Design review of a minibinder against an Amycolatopsis DUF4440 protein

A phenylalanine on one of the target's strands marks this site, lying with a methionine and a leucine in a nonpolar patch flanked by loops and a helix. The target is a DUF4440 domain-containing protein from Amycolatopsis, and the binder is a 65-residue miniprotein that meets it with a helix and two strands.

Target sequence: MSEQEIRELLAERTAAMQAKDPARLVAGYDPGAVKFDLAPPLRNTGTSAEYLTQWFGSFASPVSYTYHDEAITTSGELAVVTALAKMSAVPQGASEPFTLWFRSTLVLRHGDDGWRIVHEHNSTPFYMDGTMRAAVDLQP

Starting binder: SLLEKYKKFFKEAQQIIKKGYSLEKLKKLADKYQKDTGVKSQNFFAPYKDKDGEKYLLQIHVEVN

Folding the sequences together gives this model.
């Protein structure tokens, strides 16, 4: 039951990204959620429809955003998801799409309105070979 | 609209990158669009192929004062 509800939350996130719908994404987060995003700054609190509108405006296509290798652990009102996320889209003004794999960890809390994300941590590895480049070329 | 201003910024940024990545030109562009939009920072992805044919995926963060 709880695991299925959390899988439905992940599917809703995928659908909201595909639709480029900021309100549907915002609805999944607790307003106080701590986010460690792929881009600066080191941390954010919450998200907004205004920011997501800007970010979606950076894509000319729908945003494919799927979760893979999910592990879901629940204990009482808390849940943790670990997964690999795959994102693909055509940036505004670009001639070709990109695909990016990254690690995603979600911490969720069950409240009166169902499960909400209270923490999201996304990351790519980087190469420790003197280049210090983000490892945006990895695939599972 | 504000969305159309965001789209115009991103299209122009991609043209700058295609002509040869220039942080200076990107910052000037971001500064121009901050005045139009009020946004202090921009994050976007840019596929990039250098002159030798090597492919990259850039994640660009530009921040204005």

All structures and outcomes here are computed predictions, not measurements, and real binding may differ. Each step makes one or more swaps in the reference, meaning the best design so far.

Step 1, Q59I on the binder's second strand, ranks far lower than the start. Gln59 rests against the target's loop residues Leu38 and Ala39, and with isoleucine the binder cannot be placed reliably. A polar amide may suit the backbone of this loop better than a branched hydrocarbon does.

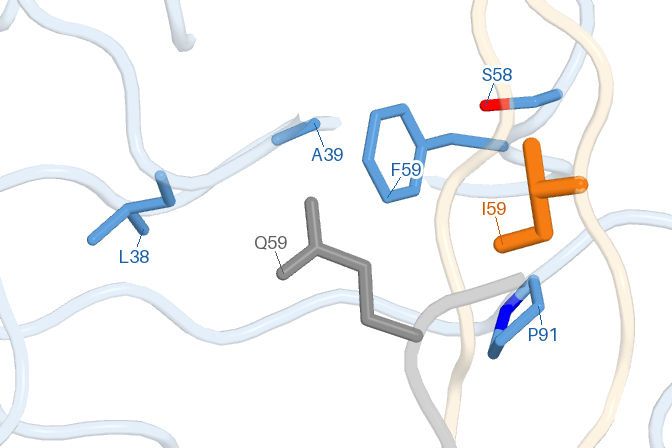
Q59I laid onto the earlier pose near target Leu38 and Ala39, with the old side chain gray, the new one orange and target residues blue. Dashes in these pictures mark polar contacts in a single prediction; the text follows the consensus of the predictions, so the two can differ.

Step 2, F10Y in the binder's first helix, is predicted to be very harmful. Phe10 lies against target Gly57, Ser58 and Gln92, whereas the variant has no dependable placement. Tyrosine adds only a hydroxyl, which suggests that the spot lacks either room or a partner for it.

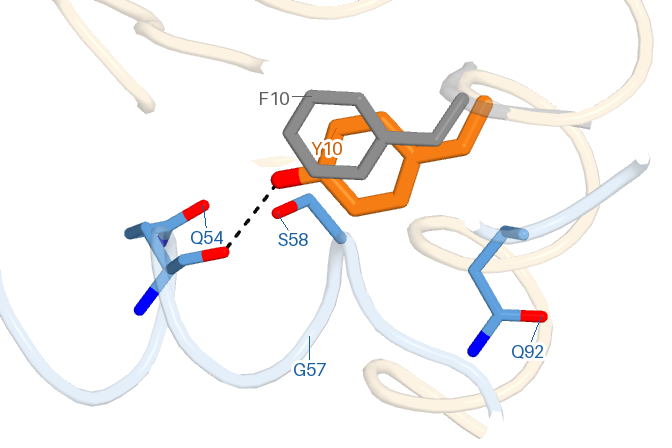
F10Y beside target Gln54, Gly57, Ser58 and Gln92.

In step 3, Y6W in the same helix ranks far lower. Binder Tyr6 leans on Thr53 and Gln54 of the target's helix. The bulkier indole may not fit there, though the variant's pose is too uncertain to show a clash.

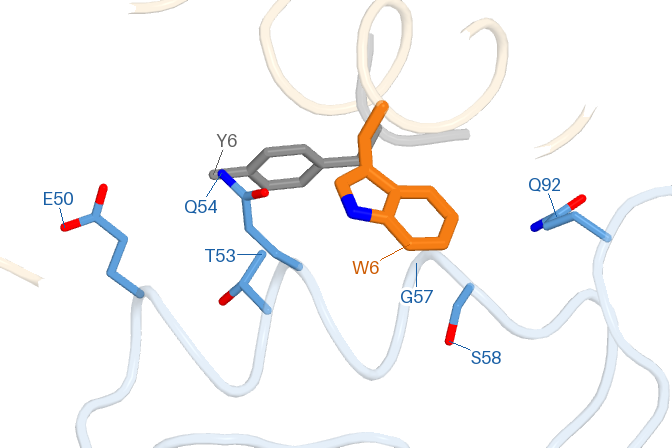
Y6W with target residues including Thr53, Gln54 and Gly57.

Step 4 combines L3F, K18M and Q42H, and the set is predicted to be harmful. Binder Leu3 only grazes target Thr53 and Gly57, while Phe3 settles against Phe56 and Gly57. Met18 gives up the lysine's faint touch on target Gly93, and His42 rests on target Gln54 without the glutamine's hydrogen bond. No single swap can be blamed.

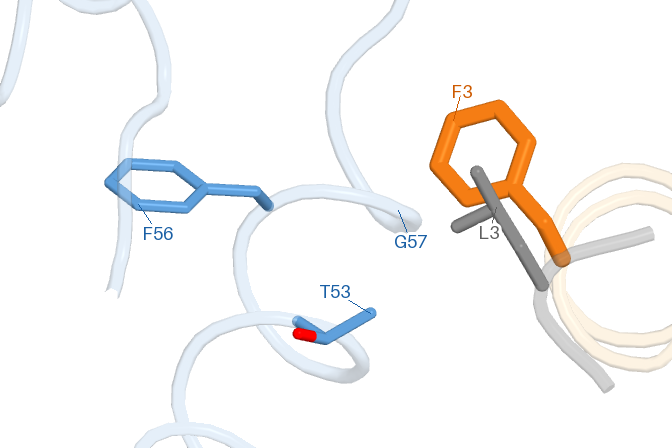
L3F near target Thr53, Phe56 and Gly57.

Step 5 tries Q59L, which ranks far lower. The fit against target Leu38 and Ala39 again gives way to an uncertain pose. Since leucine and isoleucine fare alike, loss of the amide is a likelier cause than where the side chain branches.

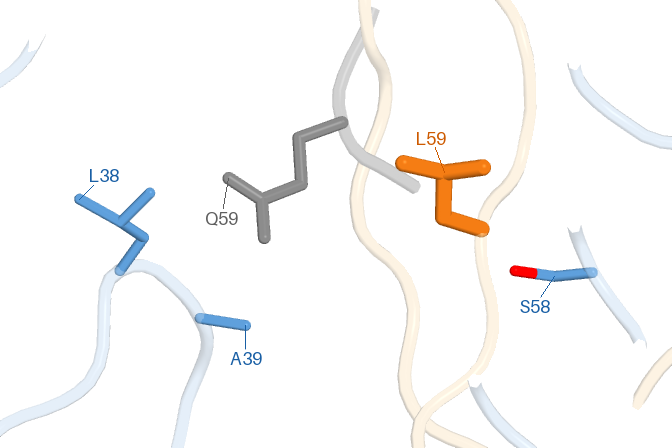
Q59L overlaid on the earlier pose, with target Leu38, Ala39 and Ser58.

With L57M, step 6 is predicted to be very harmful. Leu57, on the binder's second strand, nestles against target Phe98 and Val136, and no clear complex emerges with methionine. Both side chains are nonpolar, so the patch may depend on leucine's compact, forked shape.

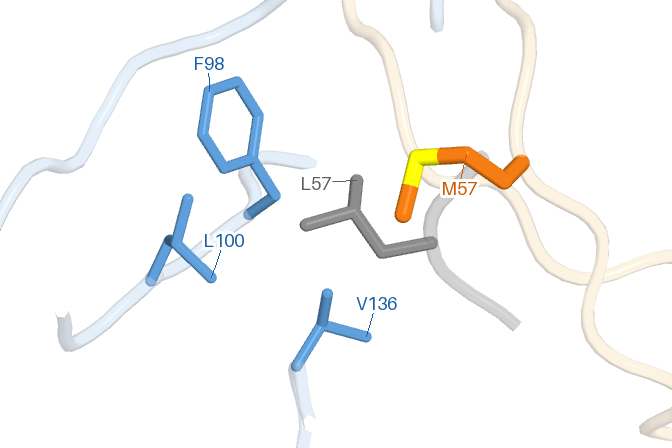
L57M overlaid on the earlier pose, with target Phe98, Leu100 and Val136.

Step 7 joins F10N, Q42L and L57I, and ranks far lower. It removes the ring lying on target Gly57 and Ser58, drops the hydrogen bond to target Gln54 and reshapes the side chain facing target Phe98. The resulting placement is unreliable, and the effects cannot be separated.

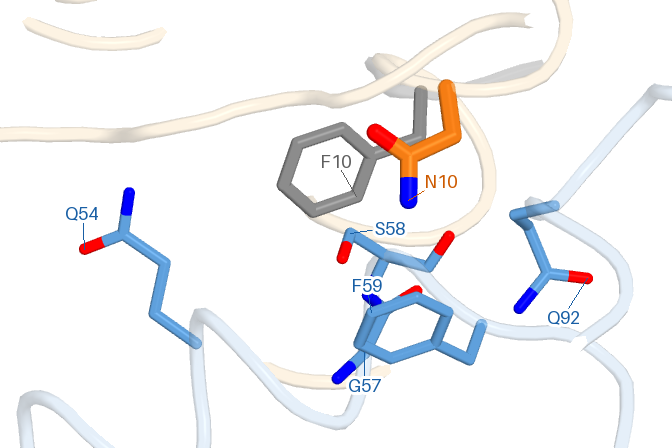
F10N overlaid on the earlier pose, near target Gly57, Ser58 and Gln92.

F10Y, Y56W and L57M make up step 8, which is predicted to be very harmful. Binder Tyr56 normally lies against target Arg133, but no trustworthy pose shows what tryptophan does there. The other two swaps are each damaging alone, so this says little about position 56.

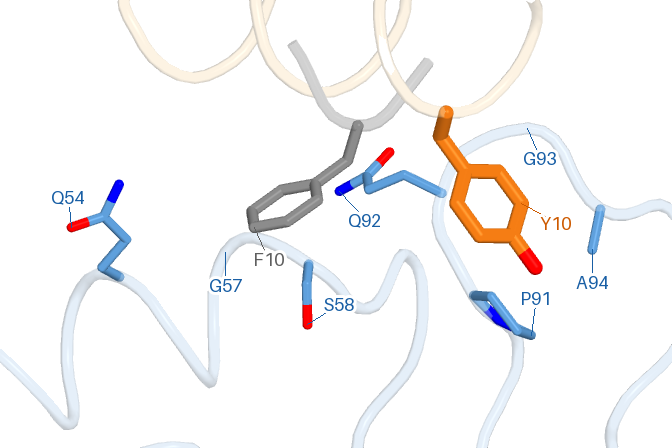
F10Y with target Gly57, Ser58 and the loop from Pro91 to Ala94.

Step 9 takes Q42L alone, and it ranks higher. On the binder's first strand, Leu42 trades a hydrogen bond to target Gln54 for packing against the same residue, and binder Val39 loses its contact there. An exposed hydrogen bond competes with water and may be worth little, while leucine can cover the glutamine's carbon stem. The loss in step 7 therefore probably comes from the accompanying swaps. Q42L enters the reference.

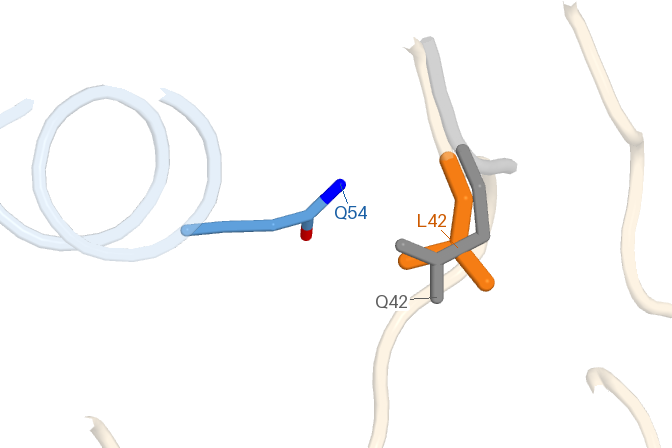
Q42L beside target Gln54.

Step 10 repeats Y6W on this new reference and ranks far lower. In place of the tyrosine's seat on target Thr53 and Gln54, there is once more no settled pose. Leu42 does not appear to make the larger ring acceptable.

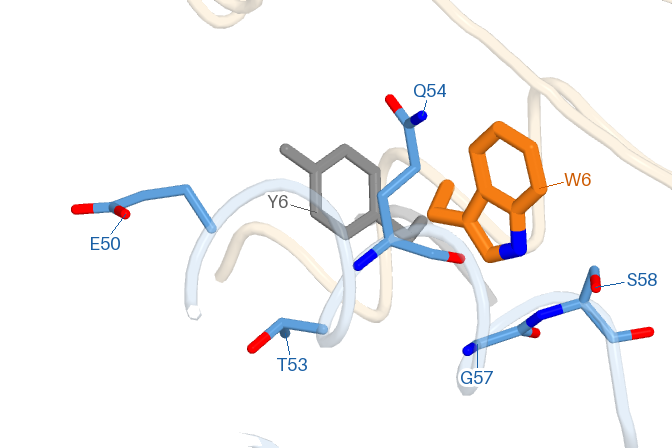
Y6W near target Glu50, Thr53, Gln54, Gly57 and Ser58.

L57F, in step 11, is predicted to be very harmful. Binder Leu57 touches target Phe98, and although two aromatic rings can pair well, the variant cannot be docked with confidence. Taken with the methionine result, this points to a need for shape as well as nonpolar character.

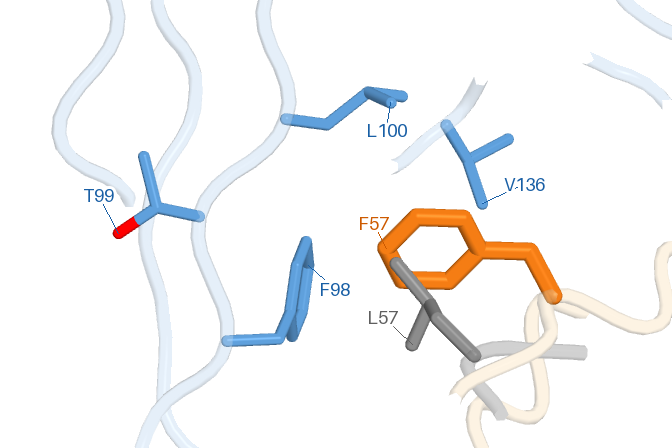
L57F with target Phe98, Thr99, Leu100 and Val136.

Step 12, Q14M in the binder's first helix, is predicted to be helpful. Both old and new side chains lie on target Gly93. Glycine leaves the loop backbone open to close approach, and a flexible nonpolar chain may cover it at a lower cost in shed water than an amide. Met14 joins Leu42 in the reference.

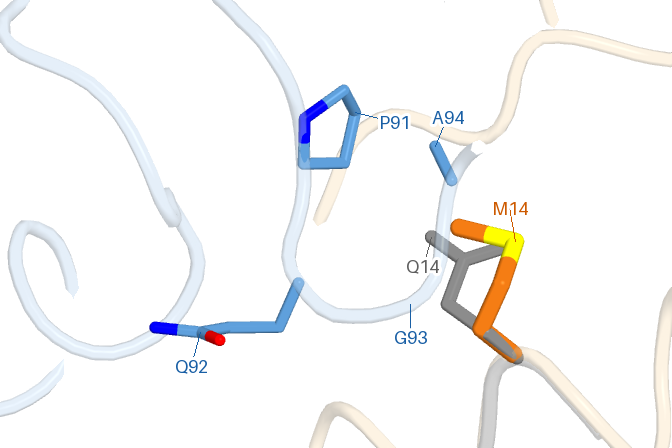
Q14M beside target Pro91, Gln92, Gly93 and Ala94.

In step 13, K7S ranks lower. Binder Lys7 lies along target Gln92, and serine forms a hydrogen bond to it instead. The new bond may not repay the loss of the long side chain, and serine is also less favorable in a helix.

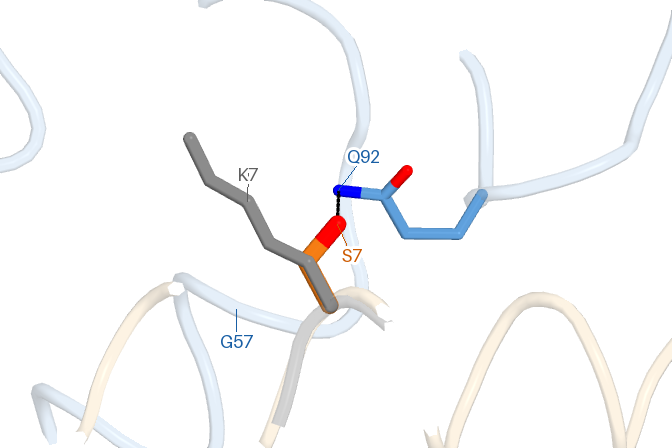
K7S near target Gly57 and Gln92.

Step 14, Q34L in the binder's second helix, ranks far higher. Neither residue keeps a contact with the target, and elsewhere binder Tyr6, Lys7 and Phe10 lose touch with target Thr53, Gln92 and Gln54, respectively. The contacts do not explain the gain, though leucine might steady the binder's own fold. Q34L is carried forward.

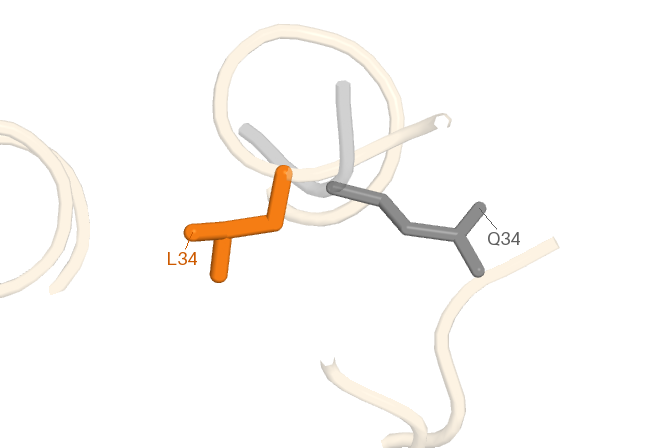
Q34L, with no target residue close enough to be drawn.

Step 15, Y6L, is predicted to be harmless, ranking about level with the reference. Leu6 keeps the contact with target Gln54. Binder Val39 regains its touch on that glutamine, while Ser41 loses its backbone hydrogen bond to it and Leu42 its packing. Position 6 seems here to tolerate a smaller side chain, but without a gain the reference keeps tyrosine.

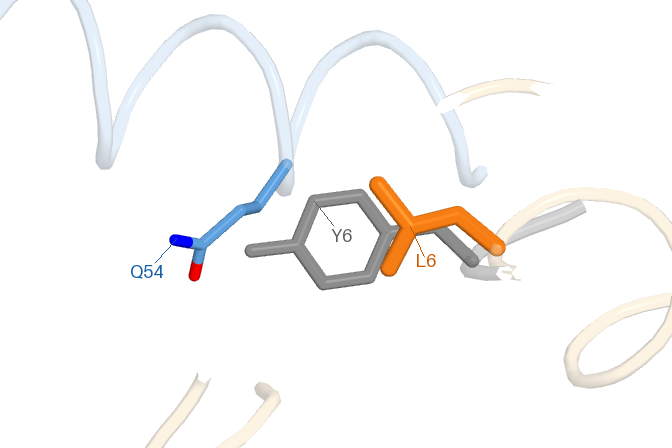
Y6L beside target Gln54.

Step 16 brings together L23E, K49R and Y56N, and is predicted to be helpful. Binder position 23 has no lasting target contact before or after. Arg49 forms a salt bridge with target Glu96 that lysine does not make, and Asn56 leaves target Arg133 and just brushes Val136. Binder Lys18 also gains a hydrogen bond to target Ser95. The charge pair is a plausible contributor, but no swap is isolated, and all three enter the reference.

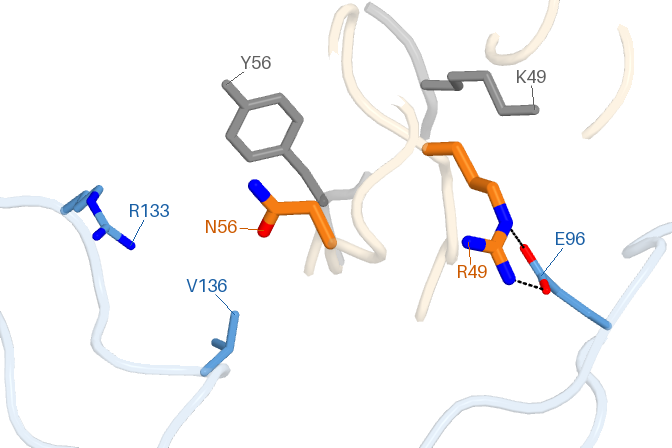
Y56N and K49R with target Glu96, Arg133 and Val136.

The best design overall carries Q14M, L23E, Q34L, Q42L, K49R and Y56N. It ranks far higher than the start, and its interface is predicted with confidence.

Final binder: SLLEKYKKFFKEAMQIIKKGYSEEKLKKLADKYLKDTGVKSLNFFAPYRDKDGEKNLLQIHVEVN

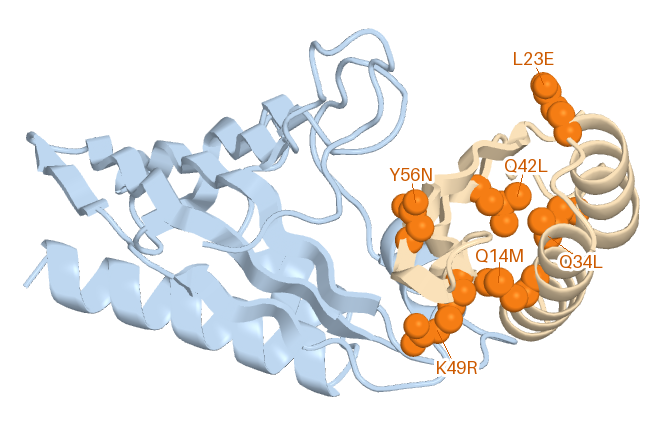
The whole final complex, with the target pale blue, the binder pale orange and side chains that differ from the start as orange spheres.

The predictions favor a binder that covers the target's nonpolar patch with closely matched shapes. Binder Phe45, never varied, meets target Phe59, Met87, Phe98 and Leu100, while Leu57 meets Phe98, Leu100 and Val136. Binder position 59 favors glutamine, whose amide hydrogen bonds to the backbone of target Leu38 in the final model. Binder Asn43 and His61 cover target Ala39 and Pro40, but are also untested.

Along the target's helix and its Pro91 to Glu96 loop, the favored binder residues are phenylalanine at 10, methionine at 14, leucine at 42, tyrosine or leucine at 6, and lysine over serine at 7. Lys18 and Arg49 supply polar links to that loop, though their separate worth is unknown. Away from the interface, leucine at 34 is strongly favored.

The predictions argue against tryptophan at binder position 6, tyrosine at 10, methionine or phenylalanine at 57, and leucine or isoleucine at 59. Even conservative swaps are costly at 10 and 57, and the modelled gains come from the edges of the interface and the body of the binder, with the central contacts left in place.